Interviewer: The target is a BLUF domain-containing protein from the Erythrobacter/Porphyrobacter group.

Target sequence: MRRIIYQSLAAPDLDRVEMFRLVYLIRAANETRGLCGFMLRIDERIFQVLEGEALKLTAAFESIRRDPRHRQIEMIDDRPTERAAFAAWRMRFFDGRNIPRMFAQITEAAGGDVPHSVQNAILDFLGPDLIRPVTEAVATPALPLLTEAAPPLSPRPC

Starting minibinder: MIAAEVLERLIDEGAEIELDEDDPVIVFIDPDGNEYRADLPITKEQVEELKENGGDIFKVNLDSEIKPPKPDPKYKYLDEDGELIQ

Backbone model:
């Protein structure tokens, strides 16, 4: 099983309604391919995490690379994982309007233990201005939310 | 189908938005806590086409004319102008 993290830029005509249509179609495609993950969009910037079996994930990413609804696709991370951290989500969408709630939901989906590579990639994507309220608004959690803890366990296939 | 500028206006007025997990709808929660829905124009045919082609969204025609799904009578729906249908 693998996890990939990538970012891209939405095409100019991919407005919020068209984005929501696309997300629903991605959920259907991920169910067919046994993939899971989530997506975050802030303005034109798209951040996506996908998990699944290596061959299915490679095939899905080739389709993603050809999709004209985004461009400038950049792989951030690509690594093996023992199980899907986000197995509950065929494609959860976040619009960045409530960053503290987003982190709470991502943490809950990962069983309280977000993989460090995912956490760090989200923080790098957001940047310091967007994460300052998160670090102040989240109830003073112990360092464990950002620690090098093992990937969360998921009993179900992605 | 709700127009994009109408959706942006509702968000600017303080509505919270979510995508329903199963149905192709946008769920709005206004500042008073009232819940409304707007259909996304996704058809069963498009979903079945994805299942038949192994999940390749490039083979699904999103530009075809789309009949909106039938509204669920237990929810309130918004039209393309953001006006209540029921």
């Amino acid at each position: 099983m693998r996890r990939i993290i990538y970012q891209s830029l939405a095409a100019p005509d991919l407005d919020r309604v068209e984005m929501f249509r696309l997300v629903y179609l991605i959920r259907a495609a991920n169910e067919t391919r046994g993939l899971c993950g989530f997506m975050l969009r802030i303005d034109e910037r798209i951040f996506q995490v996908l998990e699944g079996e290596a061959l299915k994930l490679t095939a899905a990413f080739e389709s993603i690379r050809r999709d004209p609804r985004h461009r400038q696709i950049e792989m951030i991370d690509d690594r093996p994982t023992e199980r899907a951290a986000f197995a509950a989500w065929r494609m959860r969408f976040f619009d960045g309007r409530n960053i503290p709630r987003m982190f709470a939901q991502i943490t809950e989906a990962a069983g309280g233990d977000v993989p460090h590579s995912v956490q760090n990639a989200i923080l790098d994507f957001l940047g310091p201005d967007l994460i300052r309220p998160v670090t102040e608004a989240v109830a003073t959690p112990a360092l464990p939310l950002l620690t090098e803890a093992a990937p969360p366990l998921s009993p179900r296939p992605c | 189908m709700i127009a994009a500028e109408v959706l942006e206006r509702l968000i600017d007025e303080g509505a919270e938005i979510e995508l329903d997990e199963d149905d192709p709808v946008i769920v709005f929660i206004d500042p008073d806590g009232n819940e409304y829905r707007a259909d996304l124009p996704i058809t069963k045919e498009q979903v079945e086409e994805l299942k038949e082609n192994g999940g390749d969204i490039f083979k699904v025609n999103l530009d075809s004319e789309i009949k909106p799904p039938k509204p669920d009578p237990k929810y309130k729906y918004l039209d393309e102008d953001g006006e209540l249908i029921q």

Designer: All structures and binding outcomes here are computed predictions, not measurements.

Interviewer: What happens with L to R at position 7 of the binder?

Designer: L7, in the first helix, rests against the target's R16 and F20. Predicted binding is greatly reduced. The mutant cannot be placed reliably, but a positive charge probably suits neither the neighbouring arginine nor the nonpolar ring.

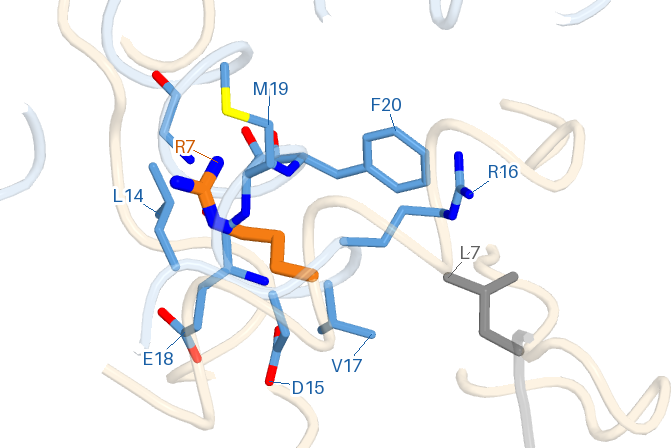
L to R at position 7, overlaid on the earlier pose, with the old side chain gray, the new one orange and target residues, including R16 and F20, blue. Dashes in these pictures mark polar contacts in a single prediction; the description keeps to bonds found in a majority of the models.

Interviewer: And F to Y at position 58?

Designer: This loop phenylalanine touches the target's S63, R66, D67 and P68. The mutant is expected to be a much weaker binder. No dependable pose emerges to show why an added hydroxyl costs so much.

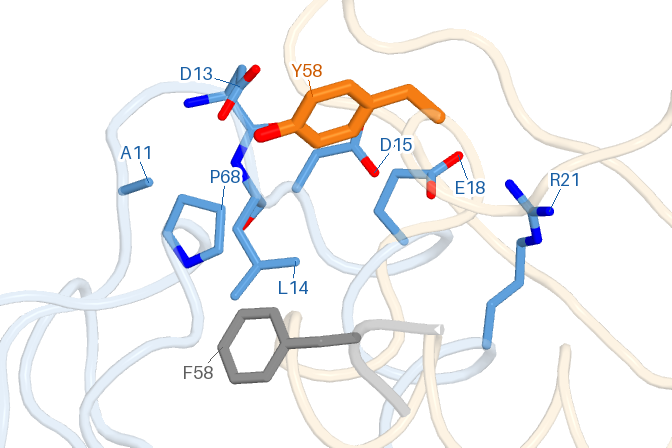
F to Y at position 58, overlaid on the earlier pose, with target residues including D15, R21 and P68.

Interviewer: What about L to V at position 50?

Designer: L50, in the binder's second helix, contacts target L25. Predicted affinity is much higher, and this becomes the running best. Valine sits against target A28 and A29, while binder K51 gains contact with A28 and a salt bridge to target E31. The shorter side chain may let the helix settle against those small alanines.

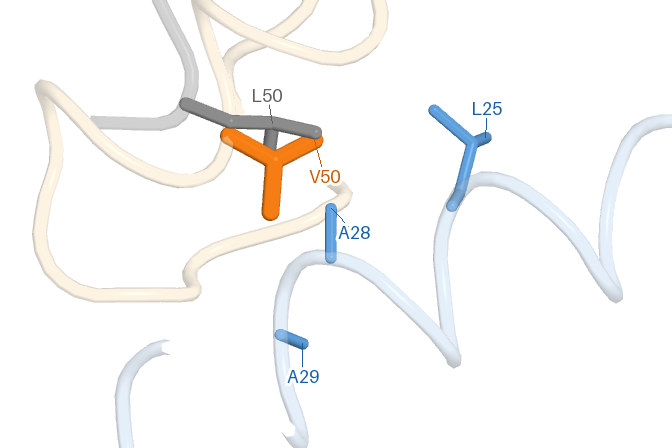
L to V at position 50, with the old binder overlaid on the new pose, beside target L25, A28 and A29.

Interviewer: With V50 in place, what does F to Y at position 58 do?

Designer: The phenylalanine still meets target S63, R66, D67 and P68. Predicted binding is sharply reduced against the running best. Again the placement is too uncertain to suggest a cause, and phenylalanine stays.

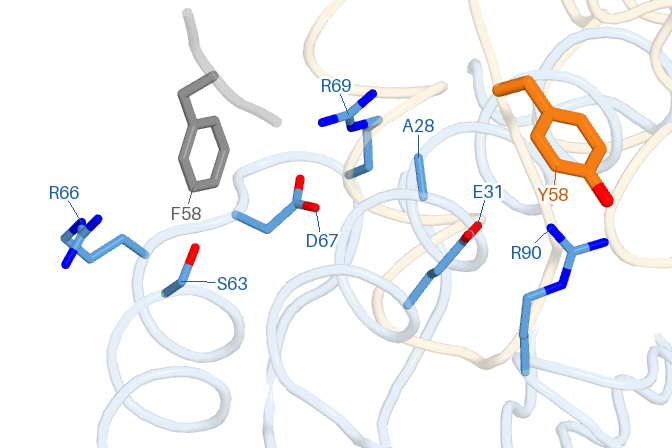
F to Y at position 58, overlaid on the earlier pose, with target residues including S63, R66 and D67.

Interviewer: How about F to I at position 28 together with P to G at position 41?

Designer: Binder F28, in the second strand, has no steady target contact. The loop proline touches target V17 and makes a backbone hydrogen bond to target R21. Predicted binding is improved, so both mutations join the running best. Binder I28 also lacks steady contact and G41 only grazes R21, but binder L40 gains a backbone hydrogen bond to R21, and binder M1 meets V17 and R21. Glycine may free the loop, or isoleucine may adjust the fold; their effects cannot be separated.

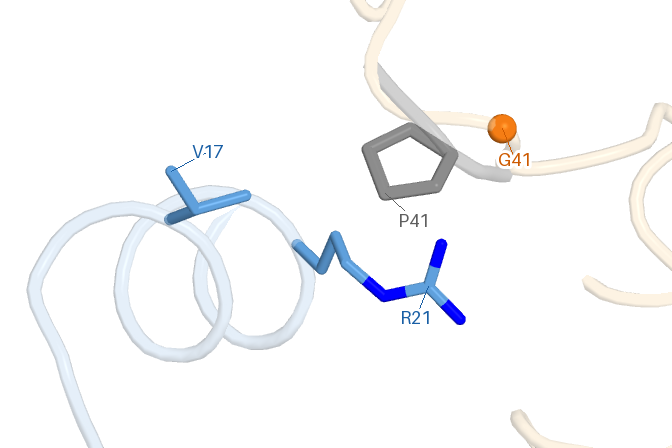
P to G at position 41, with target V17 and R21.

Interviewer: And F to Y at position 58 on this background?

Designer: Here the phenylalanine touches only target D67 and P68. Predicted affinity is higher, and the mutant becomes the running best. Tyrosine lies against target S63, R66 and D67 and hydrogen bonds to R66. Binder D56 gains a salt bridge to target R33, and binder I57 reaches target A29. The preceding pair of mutations may shift the fit enough to accommodate the hydroxyl.

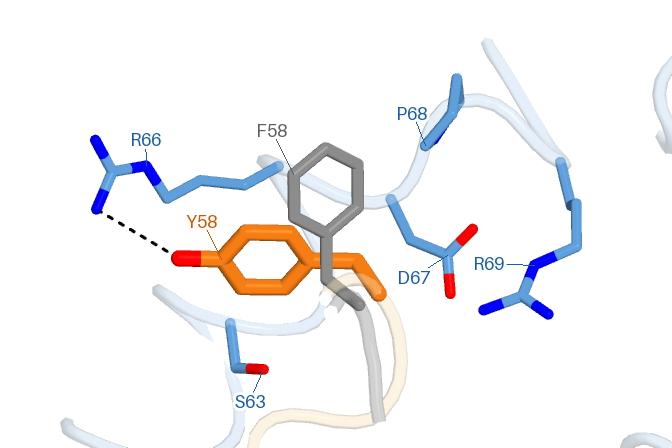
F to Y at position 58, with target S63, R66, D67, P68 and R69.

Interviewer: What does I to E at position 42 do?

Designer: This loop isoleucine leans on target R21 and L25. The mutant is expected to be a weaker binder. Glutamate holds no steady contact, despite the nearby arginine, which suggests that this spot needs nonpolar packing more than an opposite charge.

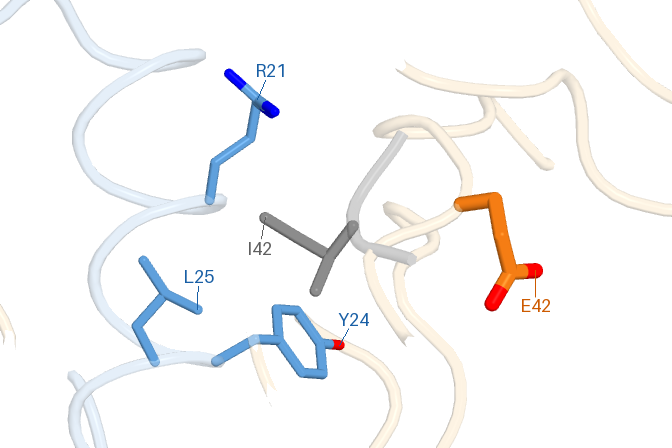
I to E at position 42, with target R21, Y24 and L25.

Interviewer: And L to I at position 19?

Designer: The leucine, in the first strand, covers target F20, V23 and Y24. Predicted binding is reduced. Isoleucine keeps those partners and adds target R27, but backbone hydrogen bonds rearrange: binder D20 and D23 lose theirs to Y24, and binder E21 loses its bond to R27, while others form. Branching closer to the backbone may disturb the adjoining loop.

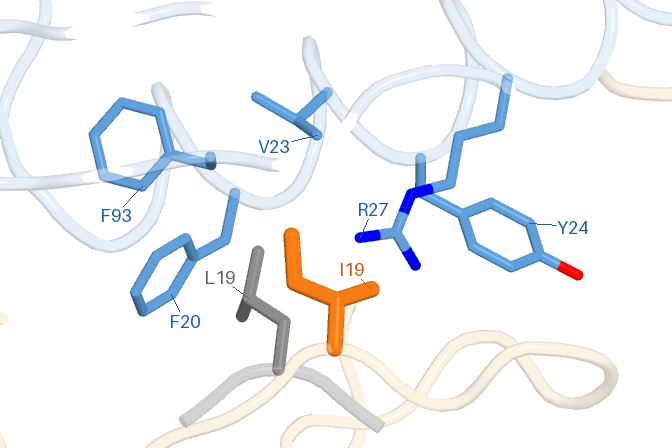
L to I at position 19, with target F20, V23, Y24, R27 and F93.

Interviewer: What about Y to P at position 58 with S to A at position 64?

Designer: The tyrosine contacts target S63, R66 and D67, while binder S64, also in a loop, has no steady partner. Predicted affinity is lower. Proline merely brushes target R69, and alanine makes no lasting contact. Losing the ring and its hydrogen bond is a plausible cause, although neither mutation is isolated.

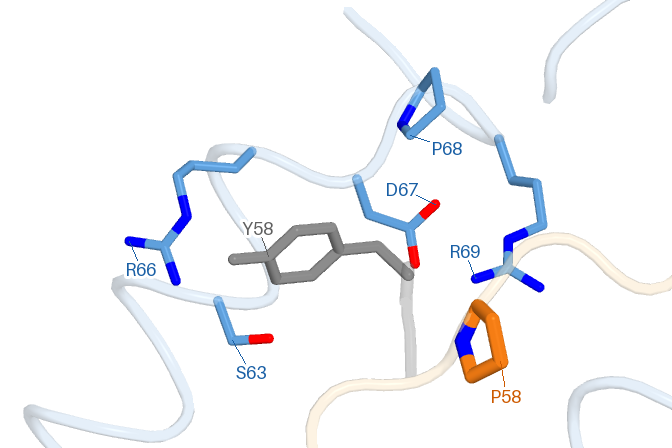
Y to P at position 58, with target S63, R66, D67, P68 and R69.

Interviewer: How does D to Q at position 20 fare alongside L to Q at position 40?

Designer: Both sit in loops. Binder D20 makes backbone hydrogen bonds to target Y24 and R27. Binder L40 nestles among target F20, R21 and Y24, with a backbone bond to R21. Predicted binding is greatly reduced, and no reliable pose remains. Burying a polar amide among those aromatic rings may be costly, but either mutation could contribute.

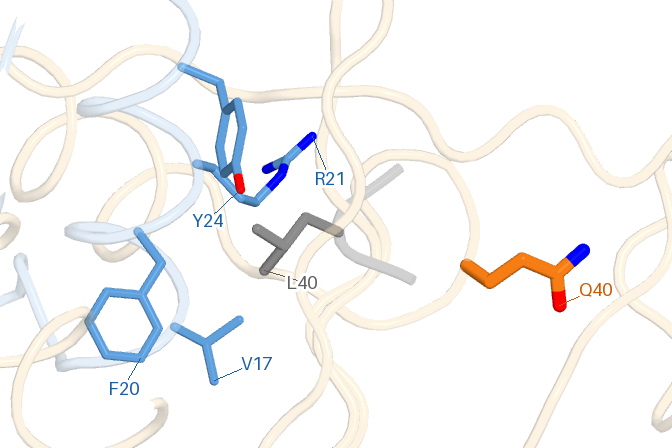
L to Q at position 40, overlaid on the earlier pose, with target V17, F20, R21 and Y24.

Interviewer: And L to Y at position 40 with V to M at position 60?

Designer: The leucine meets target F20, R21 and Y24, and the loop valine meets target L25. This is expected to be a much weaker binder. Both replacements keep their partners, yet binder L19 and D20 lose contact with Y24 amid other shifts. Extra bulk at either position may push neighbouring parts of the interface out of place.

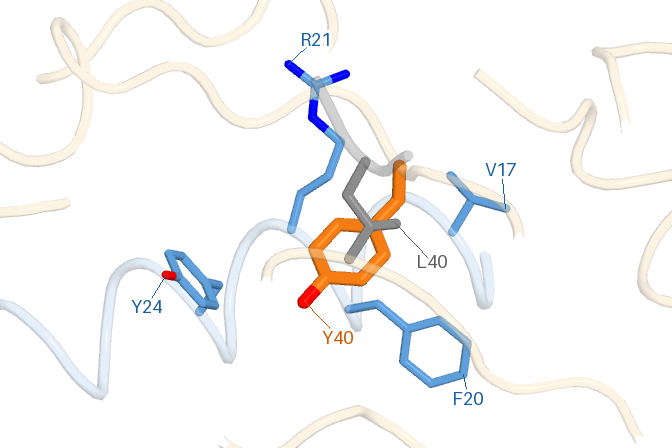
L to Y at position 40, with target V17, F20, R21 and Y24.

Interviewer: What happens with K to R at position 51?

Designer: This lysine in the second helix only skims target E31 and T32. Predicted binding is essentially unchanged, so the running best stays. Arginine forms a salt bridge with E31, but its benefit may be offset by the cost of shedding water and fixing a flexible side chain.

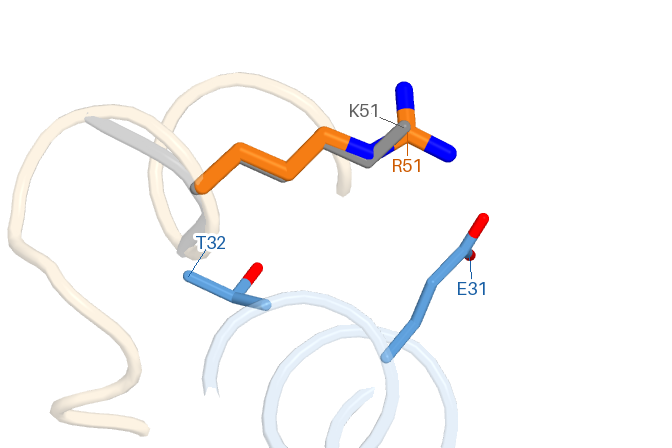
K to R at position 51, with target E31 and T32.

Interviewer: How about Y to W at position 58 with L to Y at position 62?

Designer: Binder Y58 lies along target S63, R66 and D67. The loop leucine touches target L25 and makes a backbone hydrogen bond to target R21. Predicted affinity is lower. Tryptophan keeps the packing but lacks the hydrogen bond to R66, and binder Y62 has no steady contact. Either loss could explain the result.

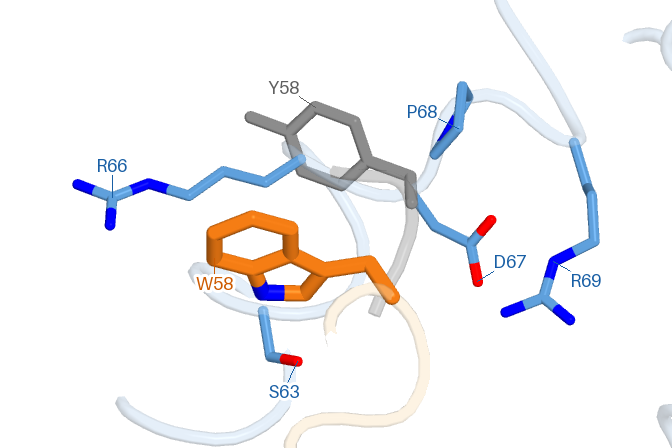
Y to W at position 58, with target S63, R66, D67, P68 and R69.

Interviewer: And L to M at position 40, on its own?

Designer: The leucine sits among target F20, R21 and Y24. Predicted binding is sharply reduced. Methionine retains those contacts, so they do not explain the size of the drop. Elsewhere some contacts form and others disappear, including the salt bridge from binder D56 to target R33. Leucine's branched shape may matter beyond its being hydrophobic.

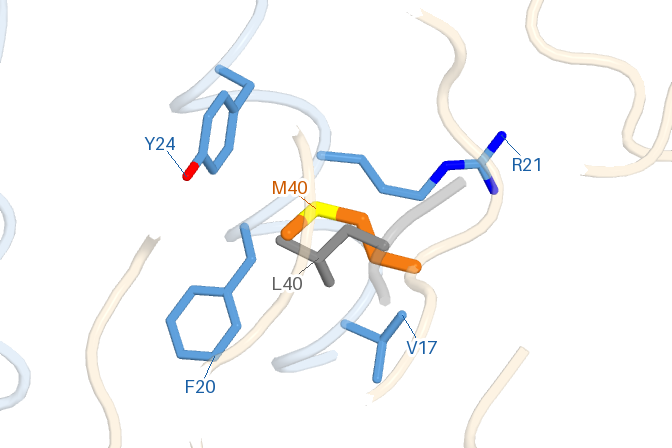
L to M at position 40, with target V17, F20, R21 and Y24.

Interviewer: What does G to Q at position 54 do?

Designer: This loop glycine makes a backbone hydrogen bond to target R33. Predicted affinity is about the same, and the running best keeps glycine. Glutamine preserves the bond, probably because it needs no particular side chain, although binder I57 loses its backbone bond to target R69.

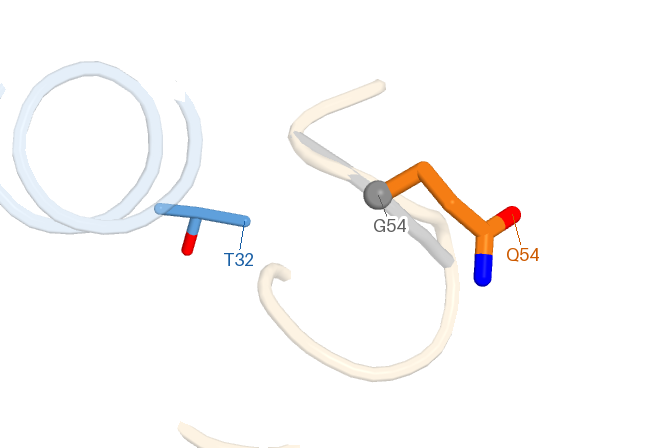
G to Q at position 54, with target T32.

Interviewer: And V to A at position 25?

Designer: Binder V25, in the second strand, makes a backbone hydrogen bond to target Y24. The mutant is expected to be a weaker binder. Alanine keeps that bond, so the contacts offer no explanation. Valine's greater preference for strands may help hold the local structure.

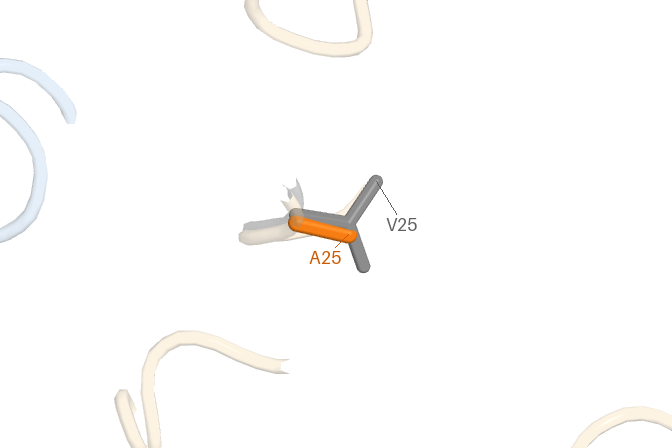
V to A at position 25, with no target residue close enough to be drawn.

Interviewer: Which design ranks best overall?

Designer: The one combining F to I at position 28, P to G at position 41, L to V at position 50 and F to Y at position 58. Its predicted affinity is much higher than the starting design's, and its interface is modelled with confidence.

Its sequence: MIAAEVLERLIDEGAEIELDEDDPVIVIIDPDGNEYRADLGITKEQVEEVKENGGDIYKVNLDSEIKPPKPDPKYKYLDEDGELIQ

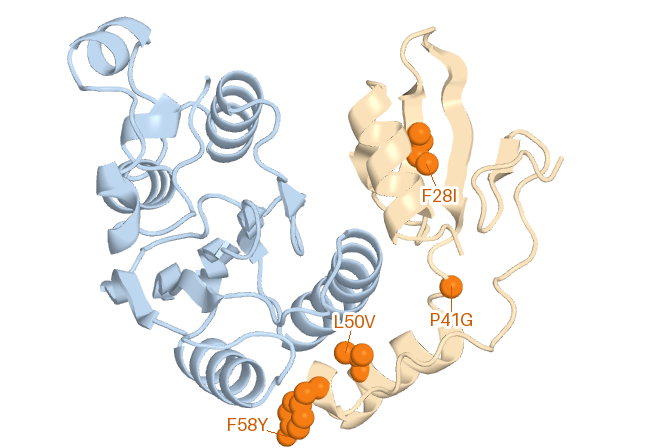
The whole final complex, with the target pale blue, the binder pale orange and side chains that differ from the start as orange spheres.

Interviewer: What does this target want from a binder?

Designer: The predictions favor closely fitted nonpolar side chains along the target helix bearing F20, Y24 and L25. In the binder, that means leucine at 7, 19 and 40, isoleucine at 42, and a compact valine at 50, facing target A28 and A29. Binder V60 and L62 also cover target L25, while backbone hydrogen bonds to target R21, Y24, R27 and R33 surround this packing.

At binder position 58 they favor an aromatic ring, with tyrosine beating phenylalanine only once I28 and G41 are present. They also prefer valine to alanine at 25, whereas arginine at 51 and glutamine at 54 make little difference.

They argue against charge at 7 or 42 and against reshaping the leucines at 19 and 40, where even a conservative mutation that keeps its target partners lowers predicted affinity.